The binder, an antibody Fv, covered a mostly helical surface of a beta-lactamase from an unclassified Sulfurovum. Its heavy chain lay across a patch of aromatic and aliphatic side chains and a neighbouring run of charged ones, while its light chain met a short loop and the start of the next helix. All structures here were computed, and every outcome was judged from those modelled interfaces rather than measured.

Target sequence: MATLQEAIDAFNNNELELSFKLFHELKSTNDADVLFYIGLHYKEGYGTAVDMDNALYYWKKANNKGSLDAKYRLLEITQTTSQCCKN

Starting design: VH: EVKLLESGGGLVKPGGSLKLSCTASGIKFKFFAMSWVRQIPEKRLEWVASIGDRGTAYYPDSVAGRFTISRDNVRNILYLQMSSLRSEDTALYYCARIYRLEYWGQGTLVTVSS VL: DIVMTQAAFSNPVTLGTSASISCRSTKSLVDSNGNNYLYWYLQKPGQSPQLLIYQNSNRFSGVPNRFSSSGSGTDFTLRISRVEAEDVGVYYCAQLLQIPVTFGGGTKLEIK

A model of the two together, with the target as the first chain:
């Protein structure tokens, strides 16, 4: 099983097919940062098709596990959506 | 290898201004929140600013209105514009990603003195 | 603001023995989902701070398993089993539950 650092290194080196594979191997750990990065891959289409529904799903899971990156990203998305389409 | 390198520190008089820079390499800088943290030697670490990947900035009351954090996601540079500097702003200023993927620079010294 | 409190120093320790460093917060660092936002950092002499423990229970990549942290939401203890010479430095706790992010004053660990 890959380490989190190996997955991050692949991400940083633009090995995005490998990066997506490695982060998905780590998904069973329920690590908050793993979940955040999976969401980022779906948002950006890294190693997968762009899929904002999956991005939000994984960021919500990451936030529930204490990811601060996910928390602030979801807050910003919620505020933008509320300002744009609210009322 | 992730590297963060601060620059722009120096001696400045009270009421003066100074702009700090932090160059990031080895990381996809644009996707992460970044922070400035300062330290007086043998004193408490103090968070002074954070900026989200989309540019939303956060400050403690001690520097709000005087400091502005910004980022250039093309050149991978984090900035801290400091104005109305006071003697209590004298510190070593670190550029950092302070969440789980912790990377800290070596710091750049700001001295505010008459 | 959440105040983080640490004693300024621990007694010097003998190599190979255990050390404990305490940290207290003025507010629980555990959120409604049960996540703990306590972080531990080590600053070795002449170096920048480095992350040891995140969310009270997780060692950062490359941190030996002789480092561990426990706590009840406001009272936390970093334990170092089998202290080594490279463990010398100042240990900071921090809370990342809410803005402003705040750090303890640091506890210096010395080898006798």
């Amino acid at each position: 099983m890959a380490t989190l650092q190996e997955a991050i290194d692949a991400f940083n080196n633009n090995e995005l097919e490998l990066s997506f594979k490695l982060f998905h191997e780590l998904k069973s750990t329920n690590d908050a940062d793993v979940l955040f990065y999976i969401g980022l891959h779906y948002k950006e289409g890294y190693g997968t098709a762009v899929d904002m529904d999956n991005a939000l799903y994984y960021w919500k899971k990451a936030n529930n596990k204490g990811s601060l990156d996910a928390k602030y990203r979801l807050l910003e998305i919620t505020q933008t959506t509320s300002q744009c389409c609210k009322n | 290898e992730v590297k963060l390198l601060e620059s722009g520190g120096g001696l400045v008089k009270p009421g003066g201004s100074l702009k700090l820079s932090c160059t990031a390499s080895g990381i996809k800088f644009k996707f992460f929140a970044m922070s400035w943290v300062r330290q007086i030697p043998e004193k408490r670490l103090e968070w002074v600013a954070s900026i989200g990947d989309r540019g939303t900035a956060y400050y403690p009351d001690s520097v709000a209105g005087r400091f502005t954090i910004s980022r250039d996601n093309v050149r991978n540079i984090l900035y801290l514009q400091m104005s109305s500097l006071r003697s209590e702003d004298t510190a070593l200023y670190y550029c950092a990603r302070i969440y789980r993927l912790e990377y800290w620079g070596q710091g750049t010294l700001v001295t505010v003195s008459s | 603001d959440i105040v983080m409190t640490q004693a300024a120093f621990s007694n010097p320790v003998t190599l190979g023995t255990s050390a404990s460093i305490s940290c207290r917060s003025t507010k629980s660092l555990v959120d409604s989902n049960g996540n703990n936002y306590l972080y531990w950092y080590l600053q070795k002499p002449g170096q920048s701070p480095q992350l040891l423990i995140y969310q009270n229970s997780n060692r950062f990549s490359g941190v030996p398993n002789r480092f561990s942290s426990s706590g009840s939401g406001t009272d936390f203890t970093l334990r170092i089993s089998r202290v080594e010479a490279e463990d010398v430095g100042v240990y900071y706790c921090a809370q990342l539950l809410q803005i402003p992010v705040t750090f303890g004053g640091g506890t210096k660990l010395e080898i006798k």

Binder residues carry the prefix H: or L: for the heavy or light chain and are numbered sequentially along each chain, not by an antibody scheme. Target residues have no prefix.

## Mutant 1: H:97

The first mutation was R to E at position H:97, in CDR-H3, where the arginine had formed a salt bridge with D69. The mutant came out behind the starting design in the prediction and was dropped. The glutamate put a negative charge beside D69, so repulsion was a likely cause.

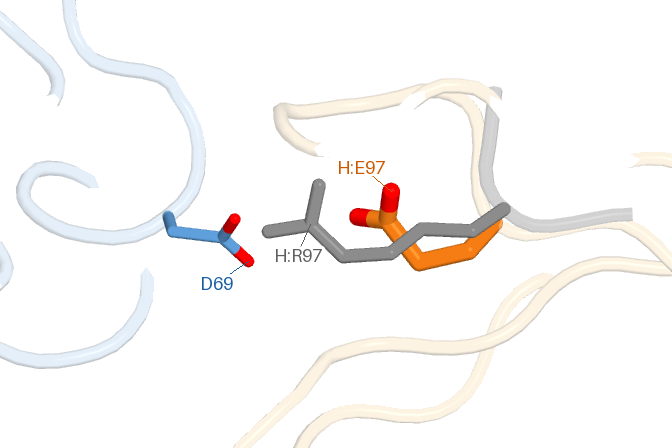
R to E at position H:97, with the old side chain in gray, the new one in orange and the target's D69 in blue. Throughout, dashed lines are the polar contacts of just the one model drawn; the text follows the consensus of the predictions, so the two can differ.

## Mutant 2: H:31 and H:54

F to V at position H:31 (CDR-H1) came with R to S at position H:54 (CDR-H2). The phenylalanine had rested against F11, L40, E44 and Y46, its backbone hydrogen-bonded to R73, and the arginine had lain against E76. The pair was predicted to boost binding and became the running best.

H:V31 kept all of those contacts except F11, while H:S54 hydrogen-bonded to E76. H:Y58 also took over from H:T56 in bonding to E76. Smaller side chains may have let both loops settle more comfortably, though neither mutation could be credited alone.

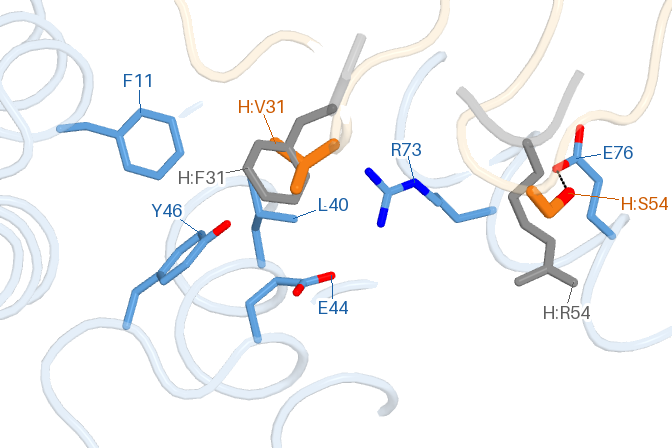
F to V at position H:31 and R to S at position H:54, with F11, L40, E44, Y46, R73 and E76.

## Mutant 3: H:58

Y to K at position H:58 replaced a CDR-H2 tyrosine that had hydrogen-bonded to E76. It was predicted to be neutral and was not kept. The lysine only grazed Y72 and formed no salt bridge with E76, suggesting that the lost bond was dispensable.

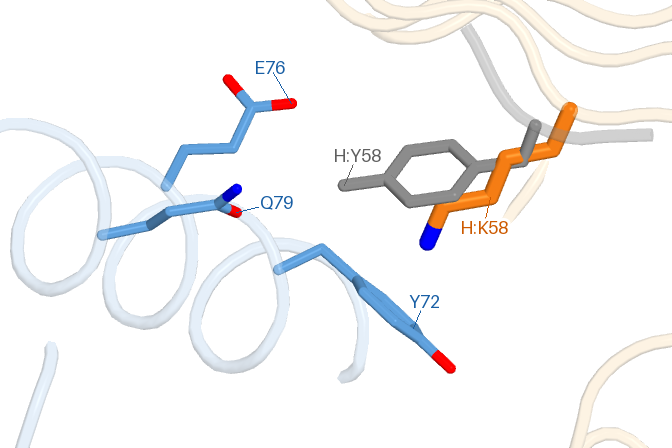
Y to K at position H:58, with Y72, E76 and Q79.

## Mutant 4: H:31

V to W at position H:31 enlarged the side chain lying against L40, E44 and Y46. The mutant came out far behind the running best in the prediction. The tryptophan still touched L40 and E44 and hydrogen-bonded to Y46, but nearby H:K28 lost its contacts with L16 and Y46. The bulky ring probably crowded this part of CDR-H1.

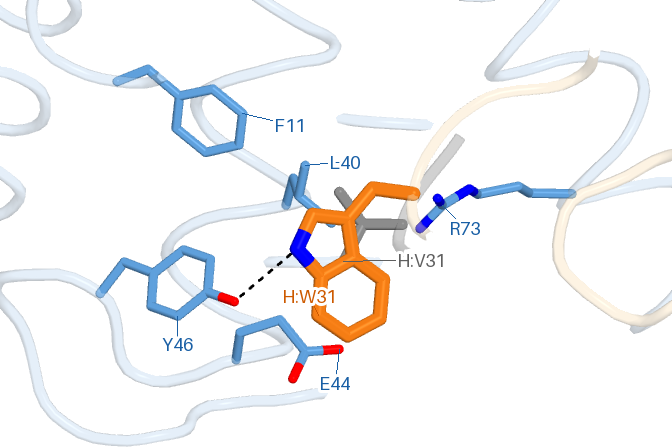
V to W at position H:31, with F11, L40, E44, Y46 and R73.

## Mutant 5: L:33 and L:37

CDR-L1 received N to Y at position L:33 and Y to K at position L:37. The asparagine had brushed N64, and the tyrosine had covered G66 and L68. Together the mutations were predicted to be strongly deleterious.

L:Y33 made fuller contact with N64, but L:K37 scarcely reached G66, and CDR-H2 lost two contacts with E76. Uncovering the hydrophobic L68 was a plausible cost, although the mutations were not separated.

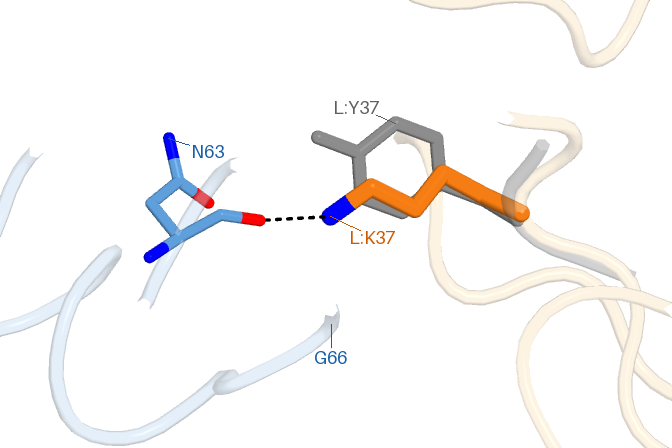
Y to K at position L:37, with N63 and G66, the old binder laid onto the new pose.

## Mutant 6: H:99

Y to I at position H:99 exchanged a CDR-H3 ring that had sat against L68, D69 and Y72. The change was predicted to diminish binding. Isoleucine retained only D69, and H:R100 lost its packing against D33. The shorter, branched side chain apparently could not span the same stretch of helix.

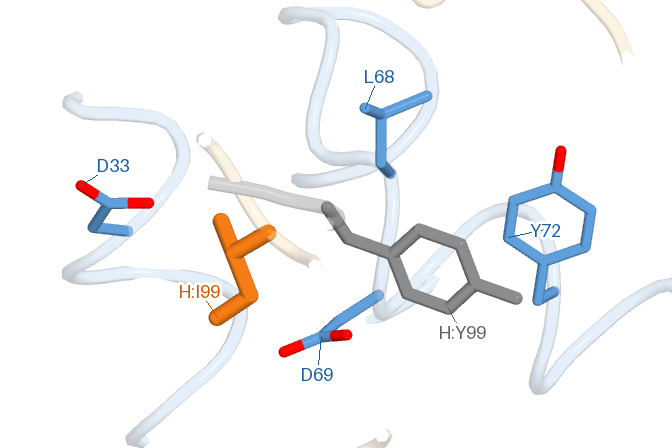
Y to I at position H:99, with D33, L68, D69 and Y72.

## Mutant 7: H:52 and H:99

G to S at position H:52, a CDR-H2 site in faint contact with E76, was paired with Y to F at position H:99, the ring over L68, D69 and Y72. The pair was predicted to be tolerated without gain, so mutant 2 remained the running best.

H:S52 and H:T56 hydrogen-bonded to E76 while H:Y58 stopped doing so, and H:F99 touched only L68. Gains and losses may have cancelled.

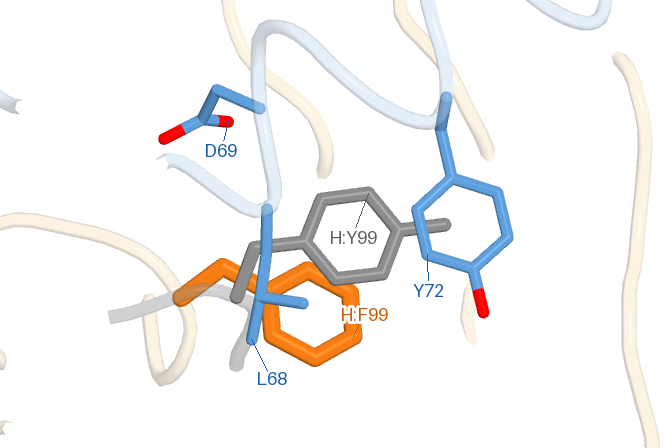
Y to F at position H:99, with L68, D69 and Y72.

## Mutant 8: H:58

Y to H at position H:58 put a smaller ring in place of the tyrosine bonded to E76. The mutant came out level in the prediction and was set aside. Histidine made no lasting contact with the target, which again suggested that this position contributed little.

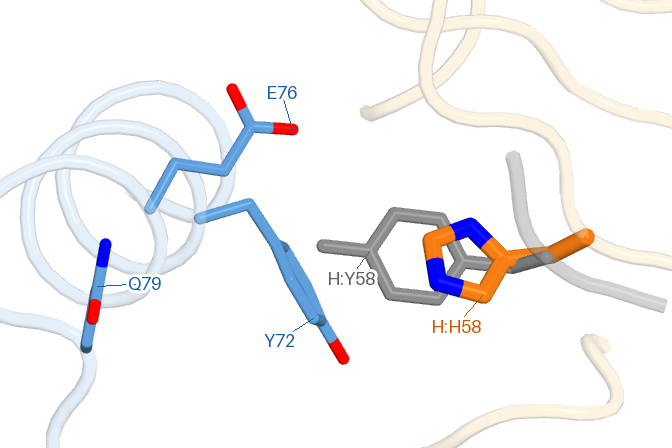
Y to H at position H:58, with Y72, E76 and Q79.

## Mutant 9: H:56

T to I at position H:56 altered a CDR-H2 residue that had leaned on E76. The mutation was predicted to be beneficial and joined the running best.

The isoleucine reached Q79 as well as E76, and both H:S54 and H:Y58 gained packing against E76. The threonine had already lost its hydrogen bond there, so trading its hydroxyl for more nonpolar surface probably improved the fit at little cost.

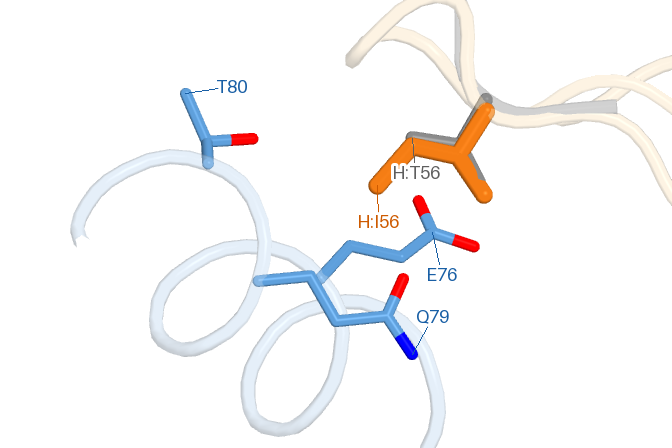
T to I at position H:56, with E76, Q79 and T80.

## Mutant 10: H:26, H:58, L:37 and L:61

This mutant combined G to S at position H:26, Y to F at position H:58, Y to A at position L:37 and S to D at position L:61. H:G26 had skimmed N12, and H:Y58 had touched Y72 and bonded to E76. L:Y37 had covered G66 and L68, and L:S61 in CDR-L2 had met Q5. The set was predicted to be severely damaging.

The complex could not be modelled reliably, so no new contacts could explain the result. As in mutant 5, L:Y37 had been replaced, making it a suspect without isolating it.

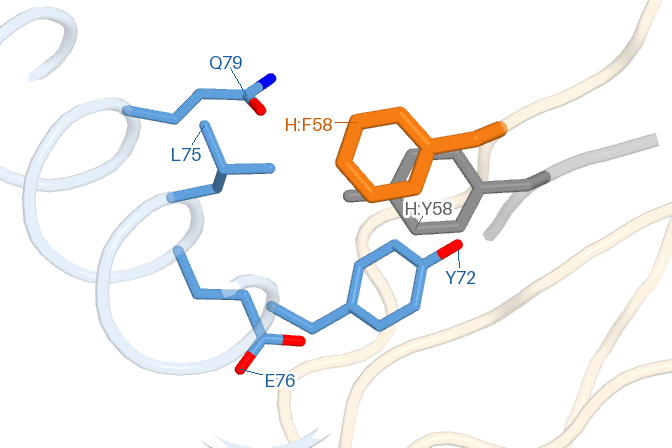
Y to F at position H:58, with Y72, L75, E76 and Q79.

## Mutant 11: H:52, H:54, L:54 and L:96

The mutations were G to R at position H:52, S to L at position H:54, Y to R at position L:54 and L to I at position L:96. H:G52 had grazed E76, and H:S54 had bonded to it. The framework residue L:Y54 had lightly touched the target's L4, D31 and D33, and L:L96 in CDR-L3 had rested on L68. The combination was predicted to diminish binding sharply.

L:R54 formed salt bridges with D31 and D33, H:R52 reached Y72 and E76, and L:I96 stayed on L68. However, H:L54 lacked the bond to E76, and the heavy chain lost packing contacts with L40, Y46 and R73. The longer side chains may have displaced it, outweighing the new charge pairs.

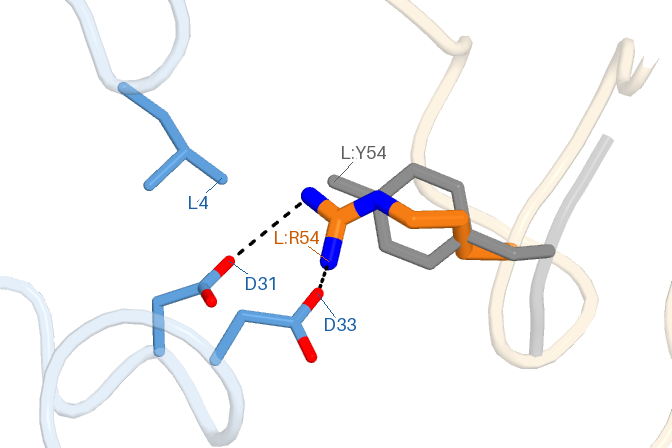
Y to R at position L:54, with the target's L4, D31 and D33.

## Mutant 12: H:102

E to D at position H:102 shortened a CDR-H3 residue that had no persistent target contact. It was predicted to be neutral, leaving mutant 9 as the running best. The aspartate made no stable contact either. The salt bridge from H:R97 to D69 disappeared, suggesting that mutant 1 had suffered from more than the loss of that bridge.

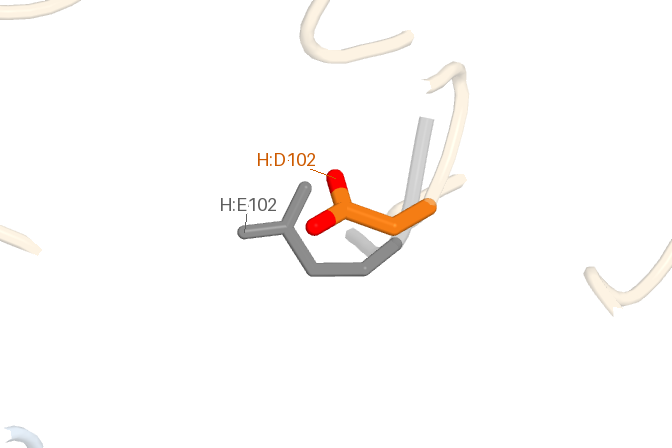
E to D at position H:102, with no target residue near enough to draw.

## Mutant 13: H:98

I to S at position H:98 changed a CDR-H3 residue in marginal contact with D69. The prediction placed it level with the running best, and it was not adopted. The serine was just as peripheral. New hydrogen bonds from H:Y99 to E76 and from L:Q55 to the K65 backbone may have offset contacts lost at L40, Y46 and D69.

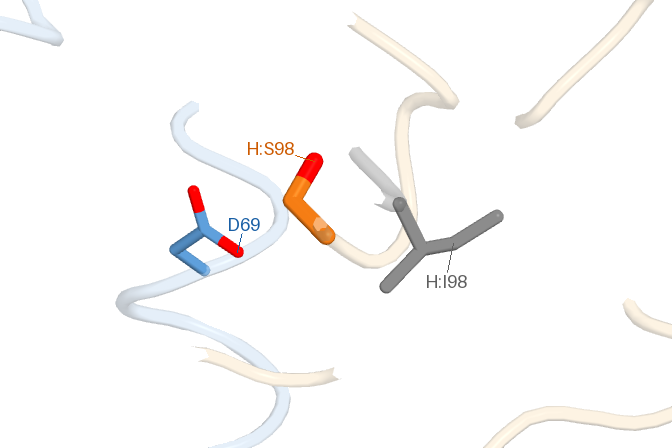
I to S at position H:98, with D69.

## Mutant 14: H:32, H:98, L:58 and L:99

F to Y at position H:32 was combined with I to S at position H:98, N to K at position L:58 and I to L at position L:99. H:F32 in CDR-H1 had nestled against F11, Y37 and L40, and H:I98 had brushed D69. L:N58 had lacked a regular partner, and L:I99 in CDR-L3 had touched Y72. The mutant came out ahead in the prediction, and all four mutations were carried forward.

H:Y32 stayed on F11 and hydrogen-bonded to the target's Y37. L:L99 kept Y72, while H:S98 and L:K58 only skimmed D69 and A32, respectively. The two new bonds of mutant 13 returned, H:R97 lost its bridge, H:Y99 left L68, and H:E102 approached the like-charged D69. Since H:S98 alone had been neutral, the gain probably needed at least one of the others, perhaps H:Y32 with its added hydroxyl.

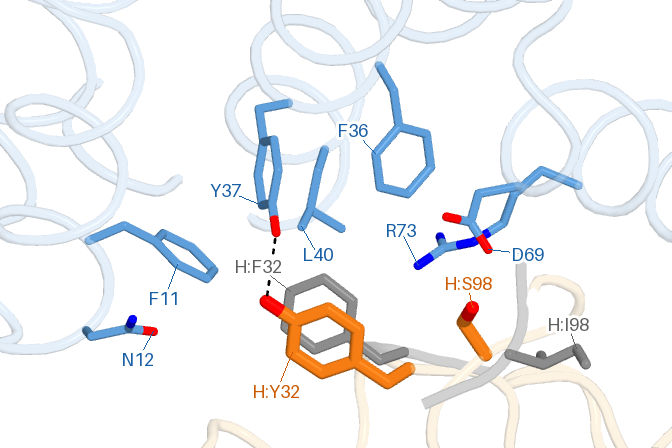
F to Y at position H:32 and I to S at position H:98, with target residues including F11, Y37, L40 and D69.

## Mutant 15: H:54 and H:99

S to R at position H:54 and Y to F at position H:99 replaced two residues hydrogen-bonded to E76, the tyrosine also lying against Y72. The pair was predicted to be neutral and was not kept. H:R54 stretched along E76 and I77 and bonded to T80, while H:F99 stayed on Y72. The added contacts may have compensated for the two lost bonds.

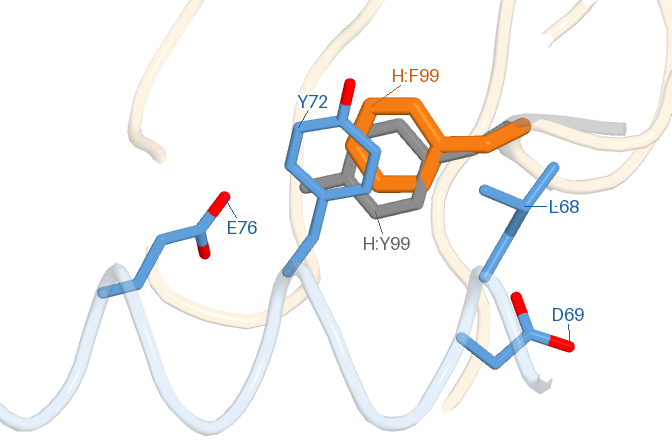
Y to F at position H:99, with L68, D69, Y72 and E76.

## Mutant 16: L:33

N to T at position L:33 swapped the CDR-L1 residue that had brushed N64. It was predicted to leave binding about the same, and the running best stood. Threonine touched N64 just as lightly, so there was probably little to gain or lose.

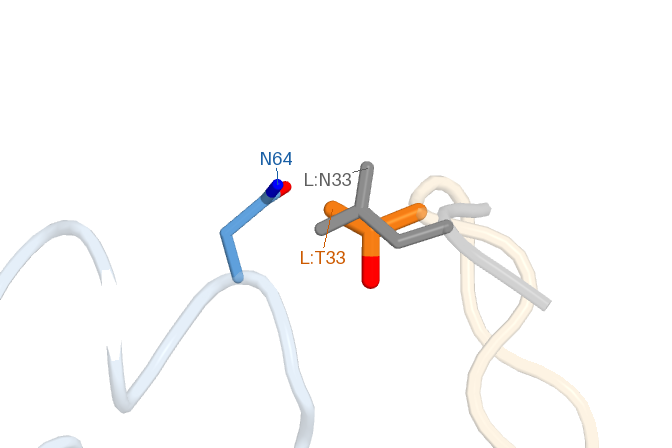
N to T at position L:33, with N64.

## Mutant 17: H:53 and H:99

D to Q at position H:53 accompanied Y to F at position H:99. The CDR-H2 aspartate had formed a salt bridge with R73 while sitting near the like-charged E76, and the tyrosine had touched Y72 and bonded to E76. The mutant came out even in the prediction and was not adopted.

H:Q53 hydrogen-bonded to R73, and H:F99 kept Y72. Relief of the repulsion from E76 may have balanced the lost salt bridge and hydroxyl.

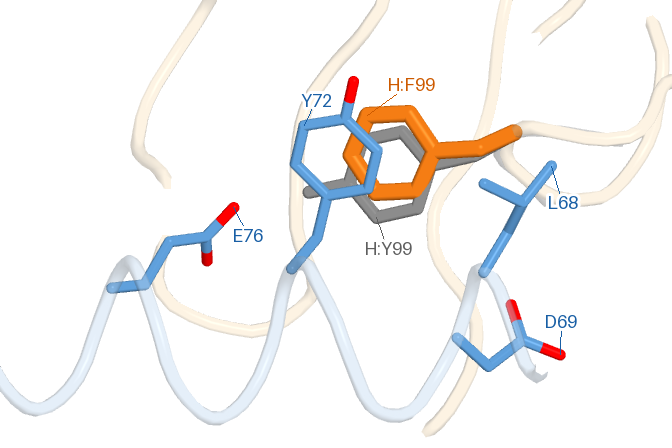
Y to F at position H:99, shown beside L68, D69, Y72 and E76.

## The final design

Mutant 14 was the overall best and came out far ahead of the starting design in the prediction, with a confidently modelled interface. It carried H:V31, H:Y32, H:S54, H:I56, H:S98, L:K58 and L:L99.

Final design: VH: EVKLLESGGGLVKPGGSLKLSCTASGIKFKVYAMSWVRQIPEKRLEWVASIGDSGIAYYPDSVAGRFTISRDNVRNILYLQMSSLRSEDTALYYCARSYRLEYWGQGTLVTVSS VL: DIVMTQAAFSNPVTLGTSASISCRSTKSLVDSNGNNYLYWYLQKPGQSPQLLIYQNSKRFSGVPNRFSSSGSGTDFTLRISRVEAEDVGVYYCAQLLQLPVTFGGGTKLEIK

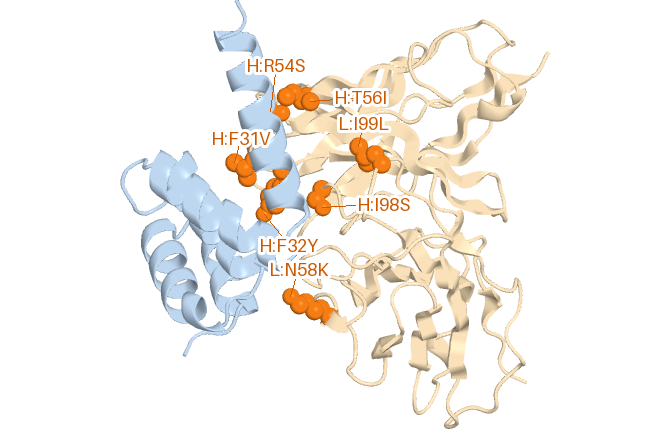
The final complex, with the target in pale blue, the binder in pale orange and side chains that differ from the start as orange spheres.

## What the target wanted

On the patch formed by F11, Y37, L40 and Y46, the predictions favored a compact hydrophobic residue at H:31 beside an aromatic one at H:32, valine and tyrosine in the best design. Along E76 and Q79 they favored isoleucine at H:56, the only gain traced to a single mutation. Its neighbours were more permissive: H:53 met R73 as aspartate or glutamine, H:54 accepted serine or arginine, and H:58 tolerated lysine or histidine.

Around L68 and Y72, the predictions favored an aromatic ring at H:99, with or without a hydroxyl. The better designs also kept tyrosine at L:37 and aliphatic residues at L:96 and L:99.

The clearest things to avoid were glutamate at H:97, tryptophan at H:31 and isoleucine at H:99. Replacing L:Y37, or enlarging H:52 and H:54 together, was also disfavored, though only seen alongside other mutations. Overall, predicted binding seemed to depend more on well-fitted side chains than on added salt bridges.